# Shaping a nanobody against the helical face of Csm2

This site on Csm2, a CRISPR system Cms protein from Chromatiaceae, mixes exposed aromatic and aliphatic groups with long, charged side chains. A binder has to cover the greasy parts without stranding the charges away from water or a partner. All structures and outcomes here are computational predictions, not experimental observations.

Target sequence: MDLSRVRFGANLEAQLFNEVAQRCAKTISESNQRCNKPSQLRRFYDELLMWVAKVEQAPERFAEYRPFILMLNAKAAYAKGRDLVDANFVALLNHCLRQAEDAKTLGQVKLFLEAFLGFYKAERPREN

Starting nanobody: EVQLVESGGGLVQPGGSLTLSCAASGFTVSSYYMAWYRQAPGKKRELVAAILPSGLILYMDSVKGRFTISRDNAKNSVYLQMNSLRAEDTAVYYCARDGILTDAEDSWGQGTLVTVSS

Modelled complex:
């Protein structure tokens, strides 16, 4: 899966939250129909949203929170072992989270996953 | 009770324009993934455009640059401005509150027919 256009930081590609997110959603929706149900992928977004809220309230504590934010990678690996998500989703999540280095980049990761899920639901509308 | 009421559909010439409106009640549109879907005869219902709680706007490639989704929080309404209409845009257009980002159930309007024909 090509993740080279999924980049966060000071200078975002104009299509990051549209074309790039849409392509990721299409690729993952087509990679394994037995897993990656929208409801399973949403669980990671929900947990990330909780961390975004905590970081927004106390951005100076980001370094304290970062190890727990990165635990989402371990949760995704566990879910992959249970055939709930596949390697493509795990790779996407890991690639996004390693770039979350402060409140700004964490917020960008959240916006990207929000856009991704929006397109993903359109690809798999009847799956919870 | 959650309700979504679409309006503004009709018959239009190729190259023409229409504005679709979606009046929502029973919830606050700014708190949800609000979307326009369309379904052409014999095809799957497809996403056209969405506006997310964050304010992010998503478009499918086929409508990018021609359609504009917007939200008026004071009127609790969502709009789809459709310009440069083509025959392949002919479909029933549905306003939806999508539950993917929340615990809310998906909610749909009744649909409004857009026919693009010479």
């Amino acid at each position: 899966m090509d993740l080279s256009r999924v980049r966060f930081g000071a200078n975002l590609e104009a299509q990051l939250f549209n074309e790039v997110a849409q392509r990721c959603a299409k690729t993952i929706s087509e990679s394994n129909q037995r897993c990656n149900k929208p409801s399973q992928l949403r669980r990671f977004y929900d947990e990330l949203l909780m961390w975004v809220a905590k970081v927004e309230q106390a951005p100076e504590r980001f370094a304290e929170y970062r190890p727990f934010i990165l635990m989402l990678n371990a949760k995704a690996a566990y879910a992959k072992g249970r055939d709930l998500v596949d390697a493509n989703f795990v790779a996407l999540l890991n690639h996004c989270l390693r770039q979350a280095e402060d409140a700004k980049t964490l917020g960008q990761v959240k916006l990207f996953l929000e856009a991704f899920l929006g397109f993903y639901k359109a690809e798999r509308p009847r799956e919870n | 009770e959650v309700q979504l009421v679409e309006s503004g559909g009709g018959l239009v010439q190729p190259g023409g324009s229409l504005t679709l409106s979606c009046a929502a009640s029973g919830f606050t549109v700014s708190s949800y993934y609000m979307a326009w879907y369309r379904q052409a005869p014999g095809k799957k219902r497809e996403l056209v455009a969405a506006i997310l709680p964050s304010g992010l706007i998503l478009y499918m490639d086929s409508v990018k640059g021609r359609f504009t989704i917007s939200r008026d929080n004071a009127k609790n309404s969502v709009y789809l401005q459709m310009n440069s209409l083509r025959a392949e845009d002919t479909a029933v257009y549905y306003c939806a509150r999508d539950g993917i980002l929340t615990d809310a159930e998906d909610s749909w309007g009744q649909g409004t027919l857009v026919t693009v024909s010479s």

Numbering runs sequentially along each chain, with no antibody scheme. Each candidate is made from the running best and compared with it.

## CDR2 and its neighbouring loops

With L52F/P53A/I57V/Y59F, the modelled interface deteriorates. Binder L52 rests against target E114, while the other three positions only graze the target. The candidate cannot be placed reliably, and no single swap can be blamed.

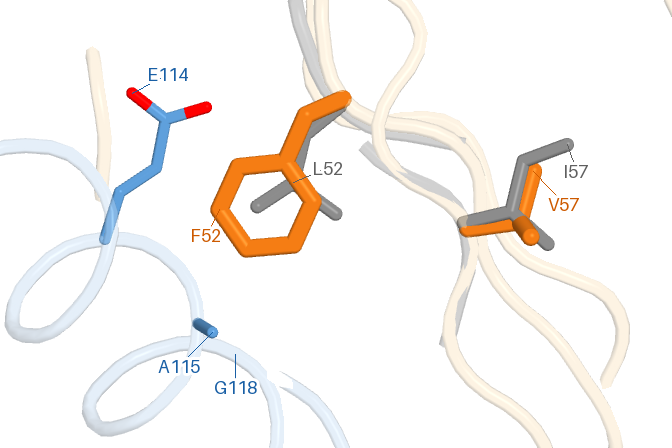
L52F and I57V on the earlier pose, with old side chains gray, new ones orange, and target E114, A115 and G118 blue. Only one of the repeated predictions is pictured each time, with dashes for its possible hydrogen bonds; some don't hold up in repeat predictions, and the text doesn't count them.

L52R/D98E/I100T/L101R also makes the modelled interface deteriorate, leaving no dependable pose. Binder I100 and L101 share target L117, and binder D98 pairs with target K121. Putting polar or charged groups where hydrocarbon did the packing is a plausible cost.

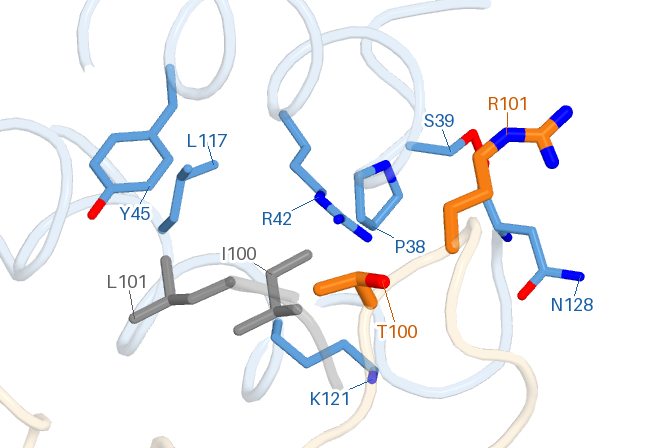
L101R and I100T on the earlier pose, near target P38, R42, Y45, L117 and K121.

For Y33D/L52F/Y59M/D103T, the modelled interface again deteriorates. Binder Y33 lies on target G118 and hydrogen-bonds to its backbone, and binder D103 forms a salt bridge with target R42. The new geometry is uncertain, but losing either the ring or that charge could matter.

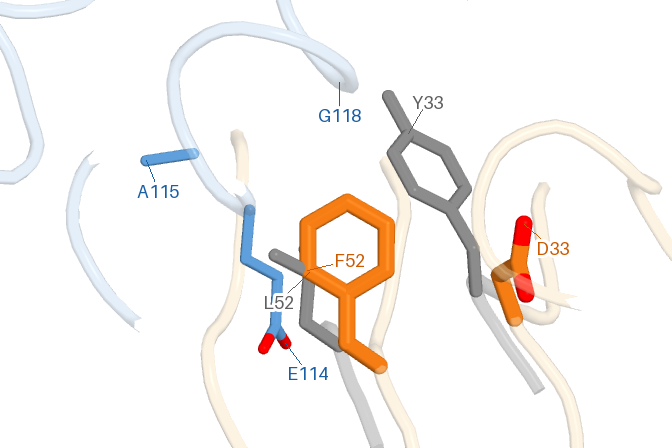
L52F and Y33D beside target E114, A115 and G118.

L52V alone causes the modelled interface to deteriorate. Valine is shorter and may not reach target E114 as leucine does, though there is no trustworthy pose to check.

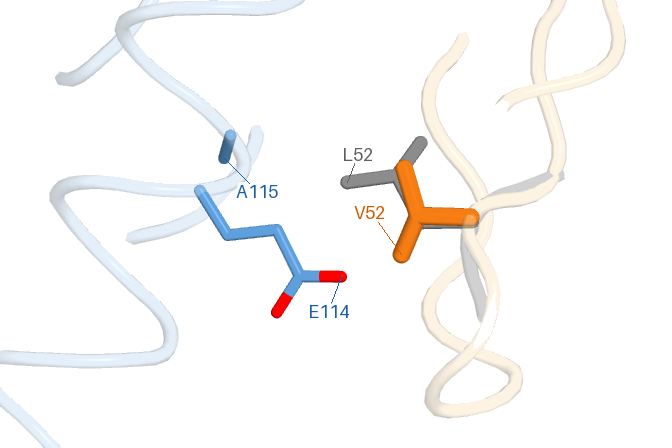
L52V beside target E114 and A115.

The modelled interface deteriorates with L56F. The leucine nestles against target F17 and L111. Phenylalanine is hydrophobic too, yet gives no settled placement, which suggests that shape matters here.

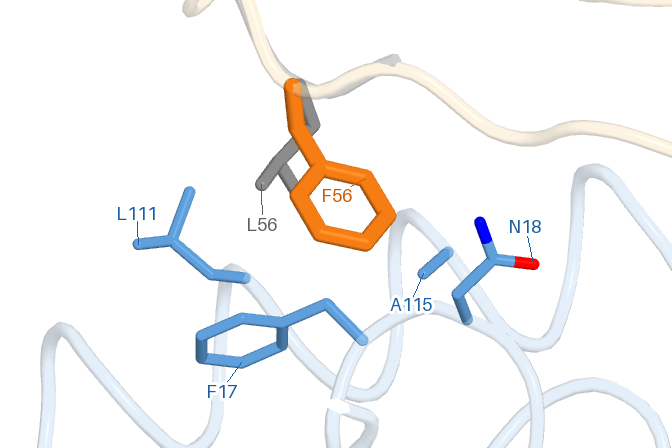
L56F on the earlier pose, near target F17, N18, L111 and A115.

## CDR3 and the surface from target Y45 to K121

After L101I, the modelled interface deteriorates, so the starting design remains the running best. Binder L101 touches target Y45, E114 and L117. Its isomer's contacts are unresolved, but branching nearer the backbone may fill this patch less well.

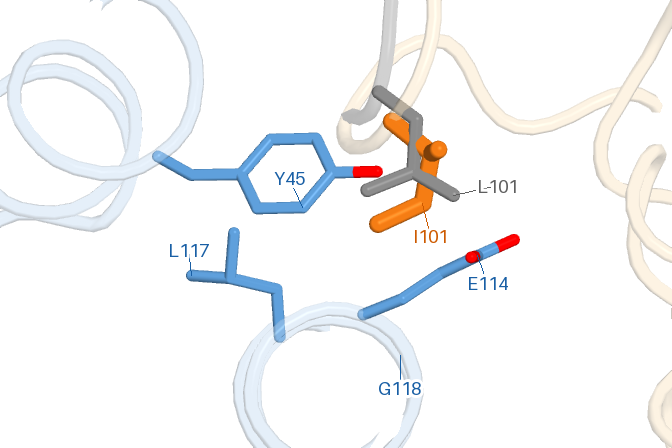
L101I among target Y45, E114, L117 and G118.

With L101F, the modelled interface improves greatly, and this candidate becomes the running best. The ring keeps the same partners, target Y45, E114 and L117, and probably covers them more fully with its broad, flat face. Elsewhere, binder Y59 gains a backbone hydrogen bond to target N18.

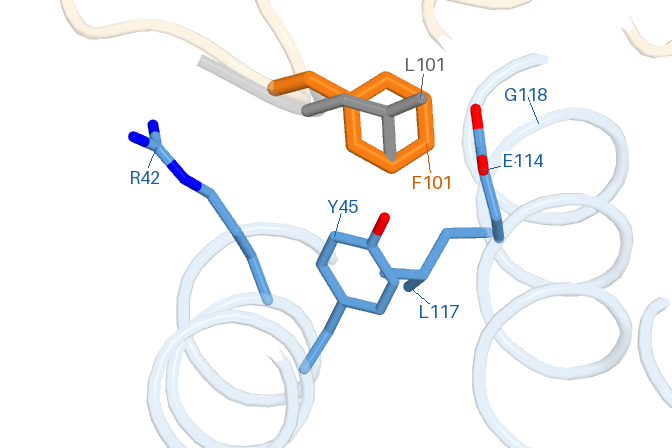
L101F among target R42, Y45, E114 and L117.

D98K makes the modelled interface deteriorate sharply, and no credible pose emerges. The aspartate forms a salt bridge with target K121, so a lysine likely turns attraction into repulsion.

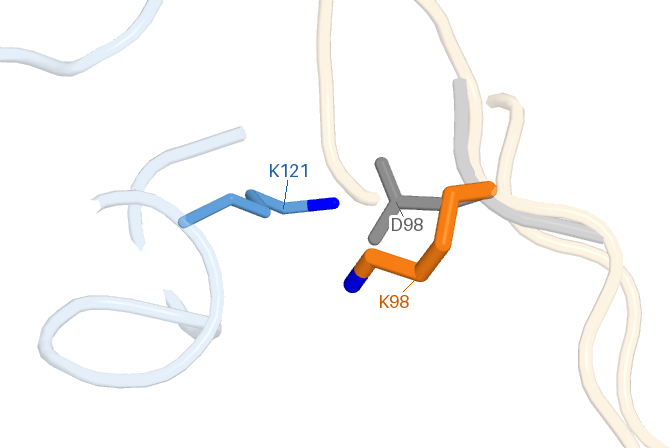
D98K on the earlier pose, beside target K121.

Under T102D, the modelled interface deteriorates badly and the placement becomes unclear. Binder T102 hydrogen-bonds to target R42 through its backbone, which aspartate could also do, so the contacts do not explain the loss.

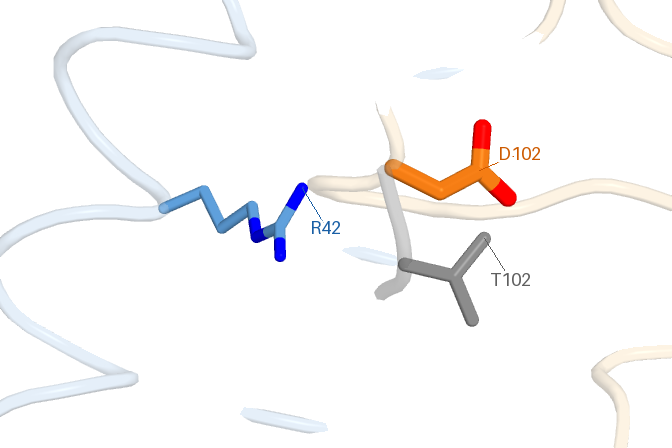
T102D on the earlier pose, beside target R42.

Y33H/L52N/L58F/F101Y brings a large deterioration of the modelled interface. The original side chains all provide packing, together covering target Y45 and much of the helix from E114 to F119. Added polarity or altered shape could be responsible, but the swaps cannot be separated and the new contacts are unknown.

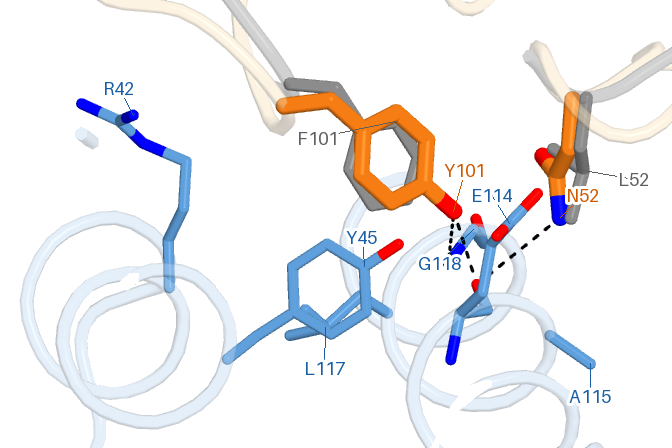
F101Y and L52N near target R42, Y45, E114 and L117.

The modelled interface improves with E105D, which joins L101F in the running best. Neither glutamate nor aspartate keeps a lasting contact with the target. The shorter side chain might influence the conformation of CDR3, but that is conjecture.

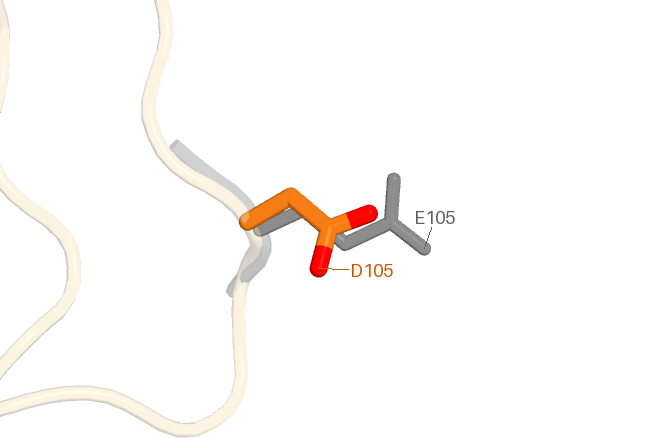
E105D, with no target residue near enough to draw.

With G99N, the modelled interface deteriorates steeply. The glycine only brushes target R42 and K121, and the asparagine cannot be located with confidence. The loop, with its present neighbours, may have trouble accommodating a side chain there.

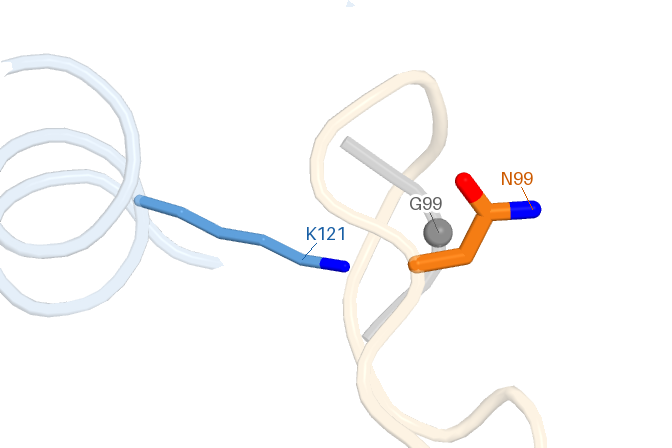
G99N beside target K121.

## Across CDR2 and CDR3

L52W/S54N/L56V/D98E makes the modelled interface deteriorate severely, without a reliable pose. Binder S54 holds target E114 through backbone and side-chain hydrogen bonds, flanked by the packing of binder L52 and L56, while binder D98 pairs with target K121. Resizing any of them could upset this fit.

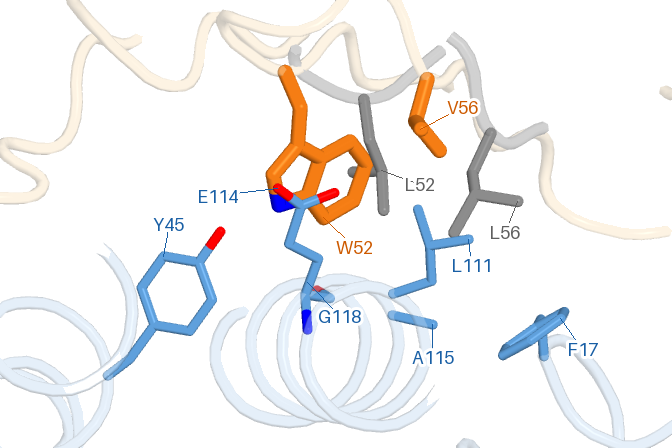
L52W and L56V near target F17, L111, E114 and A115.

On swapping T102S, the modelled interface deteriorates strongly and the binding mode is left undefined. Only a methyl group is removed, and threonine's bond to target R42 comes from the backbone, so the contacts offer no clear reason.

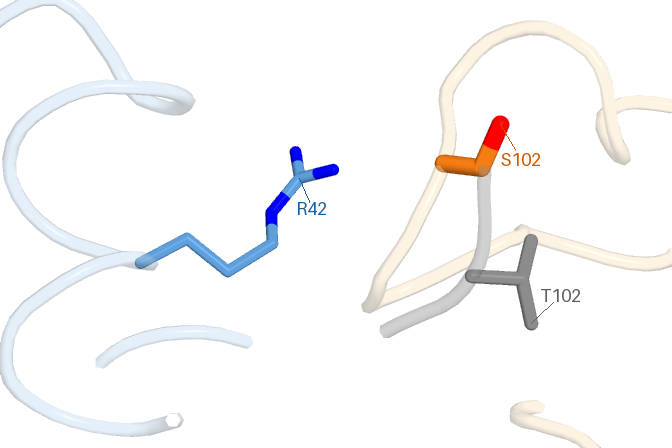
T102S beside target R42.

The modelled interface deteriorates markedly with I57R. The backbone hydrogen bond to target N18 survives. Binder M60 replaces binder L47 against target F119, and binder D98 gains packing with target K121. These shifts suggest a changed seating but do not account for so large a loss.

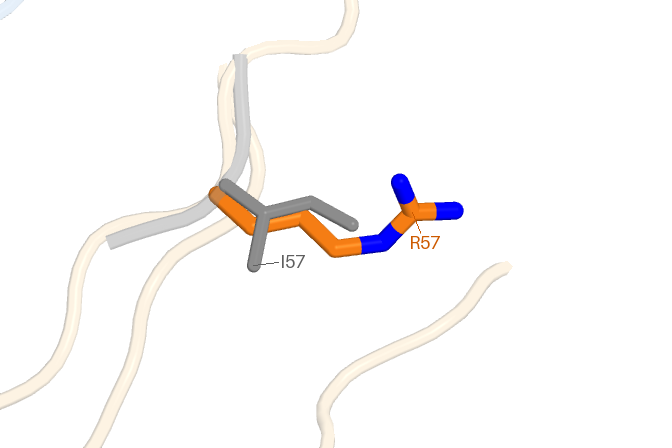
I57R, with no target residue near enough to draw.

L56V by itself leads to a large deterioration of the modelled interface. No firm placement results, but valine may fall short of target F17 and L111. Taken with L56F, this points to a preference for leucine's shape.

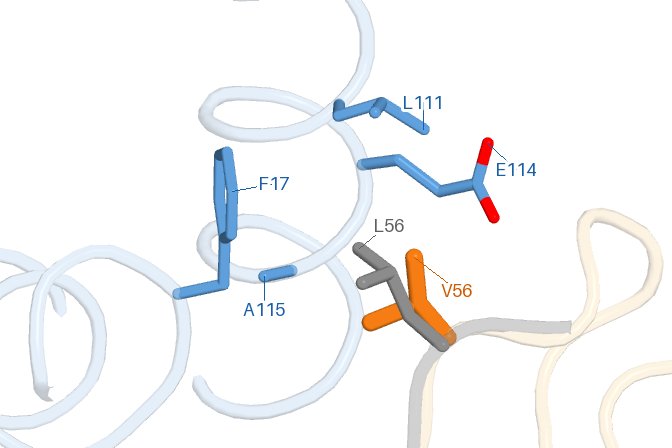
L56V near target F17, L111, E114 and A115.

With S54G/L58D/D98N/I100E, the modelled interface deteriorates heavily and the pose is uncertain. Binder L58 covers target A115, G118 and F119, and binder I100 leans on target P38 and K121, so carboxylates there are probably costly to bury. The hydroxyl that bonds to target E114 and the charge that pairs with K121 also disappear.

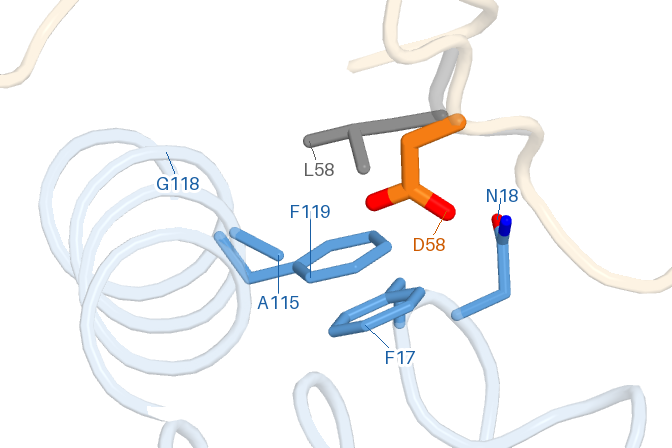
L58D on the earlier pose, near target F17, A115, G118 and F119.

With I57R/D98L/G99N/T102S, the modelled interface improves, and all four swaps enter the running best. Binder L98 trades the salt bridge with target K121 for packing against it, and binder N99 adds a backbone hydrogen bond to the same lysine. Binder S102 gives up the bond to target R42 and skims target K121, R124 and E127, while binder R57 now only grazes target N18.

Elsewhere, binder Y33 moves its hydrogen bond from the backbone of target G118 to that of E114, binder M60 takes over target F119 from binder L47, and binder I100 leaves target P38. I57R, G99N and T102S are each very damaging alone, so the swaps probably act together to reseat CDR3. D98L is never tested alone and cannot be given the credit.

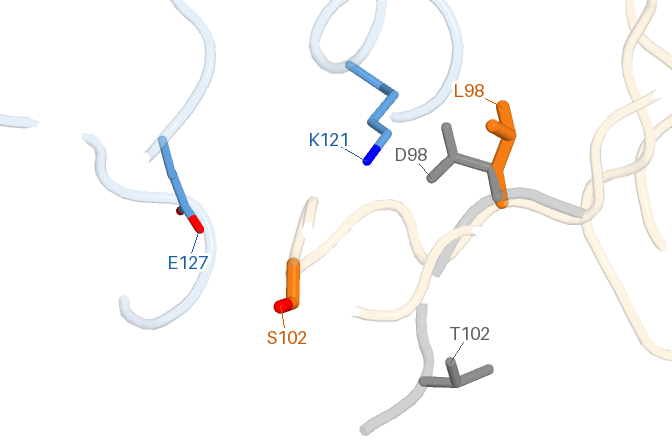
T102S and D98L near target K121 and E127, with the old binder laid onto the new pose.

## The whole interface

The overall best design carries I57R/D98L/G99N/L101F/T102S/E105D. Its modelled interface is confidently placed and greatly improved over the start.

Final nanobody: EVQLVESGGGLVQPGGSLTLSCAASGFTVSSYYMAWYRQAPGKKRELVAAILPSGLRLYMDSVKGRFTISRDNAKNSVYLQMNSLRAEDTAVYYCARLNIFSDADDSWGQGTLVTVSS

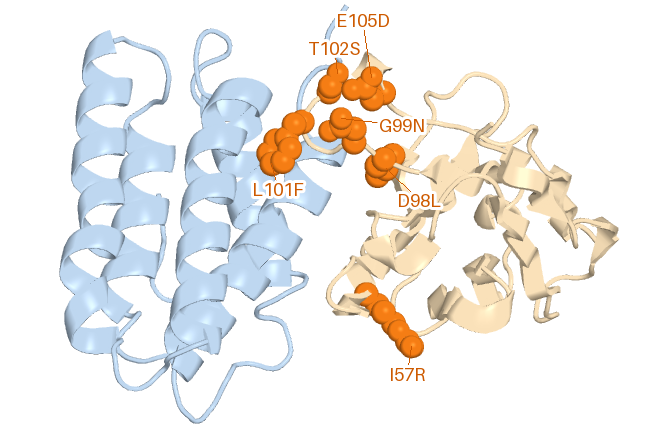
The final complex, with the target pale blue, the binder pale orange and side chains that differ from the start as orange spheres.

The predictions favor phenylalanine at binder position 101, the largest gain from a single swap, where the ring ends up against target P38, R42, Y45 and L117. They also favor keeping the binder's CDR2 leucines: L52 on target E114, L56 on target F17 and L111, and L58 on target A115, G118 and F119. Binder Y33 and S54 supply hydrogen bonds to target E114, and binder I100 supplies aliphatic packing against target L117 and K121. Positions 33, 54, 58 and 100 change only in groups, so their individual needs are less certain.

At the charged edge, the favored arrangement surrounds target K121 with hydrocarbon from binder L98, the backbone of binder N99 and carboxylates from binder D103 and D106, with D103 also reaching target R124. Aspartate is preferred to glutamate at binder position 105, away from direct contact.

In the binder, the predictions argue against valine at 52 or 56, phenylalanine at 56, isoleucine at 101, lysine at 98 and aspartate at 102. They favor R57, N99 and S102 only as part of the set with L98, so those four are best carried together.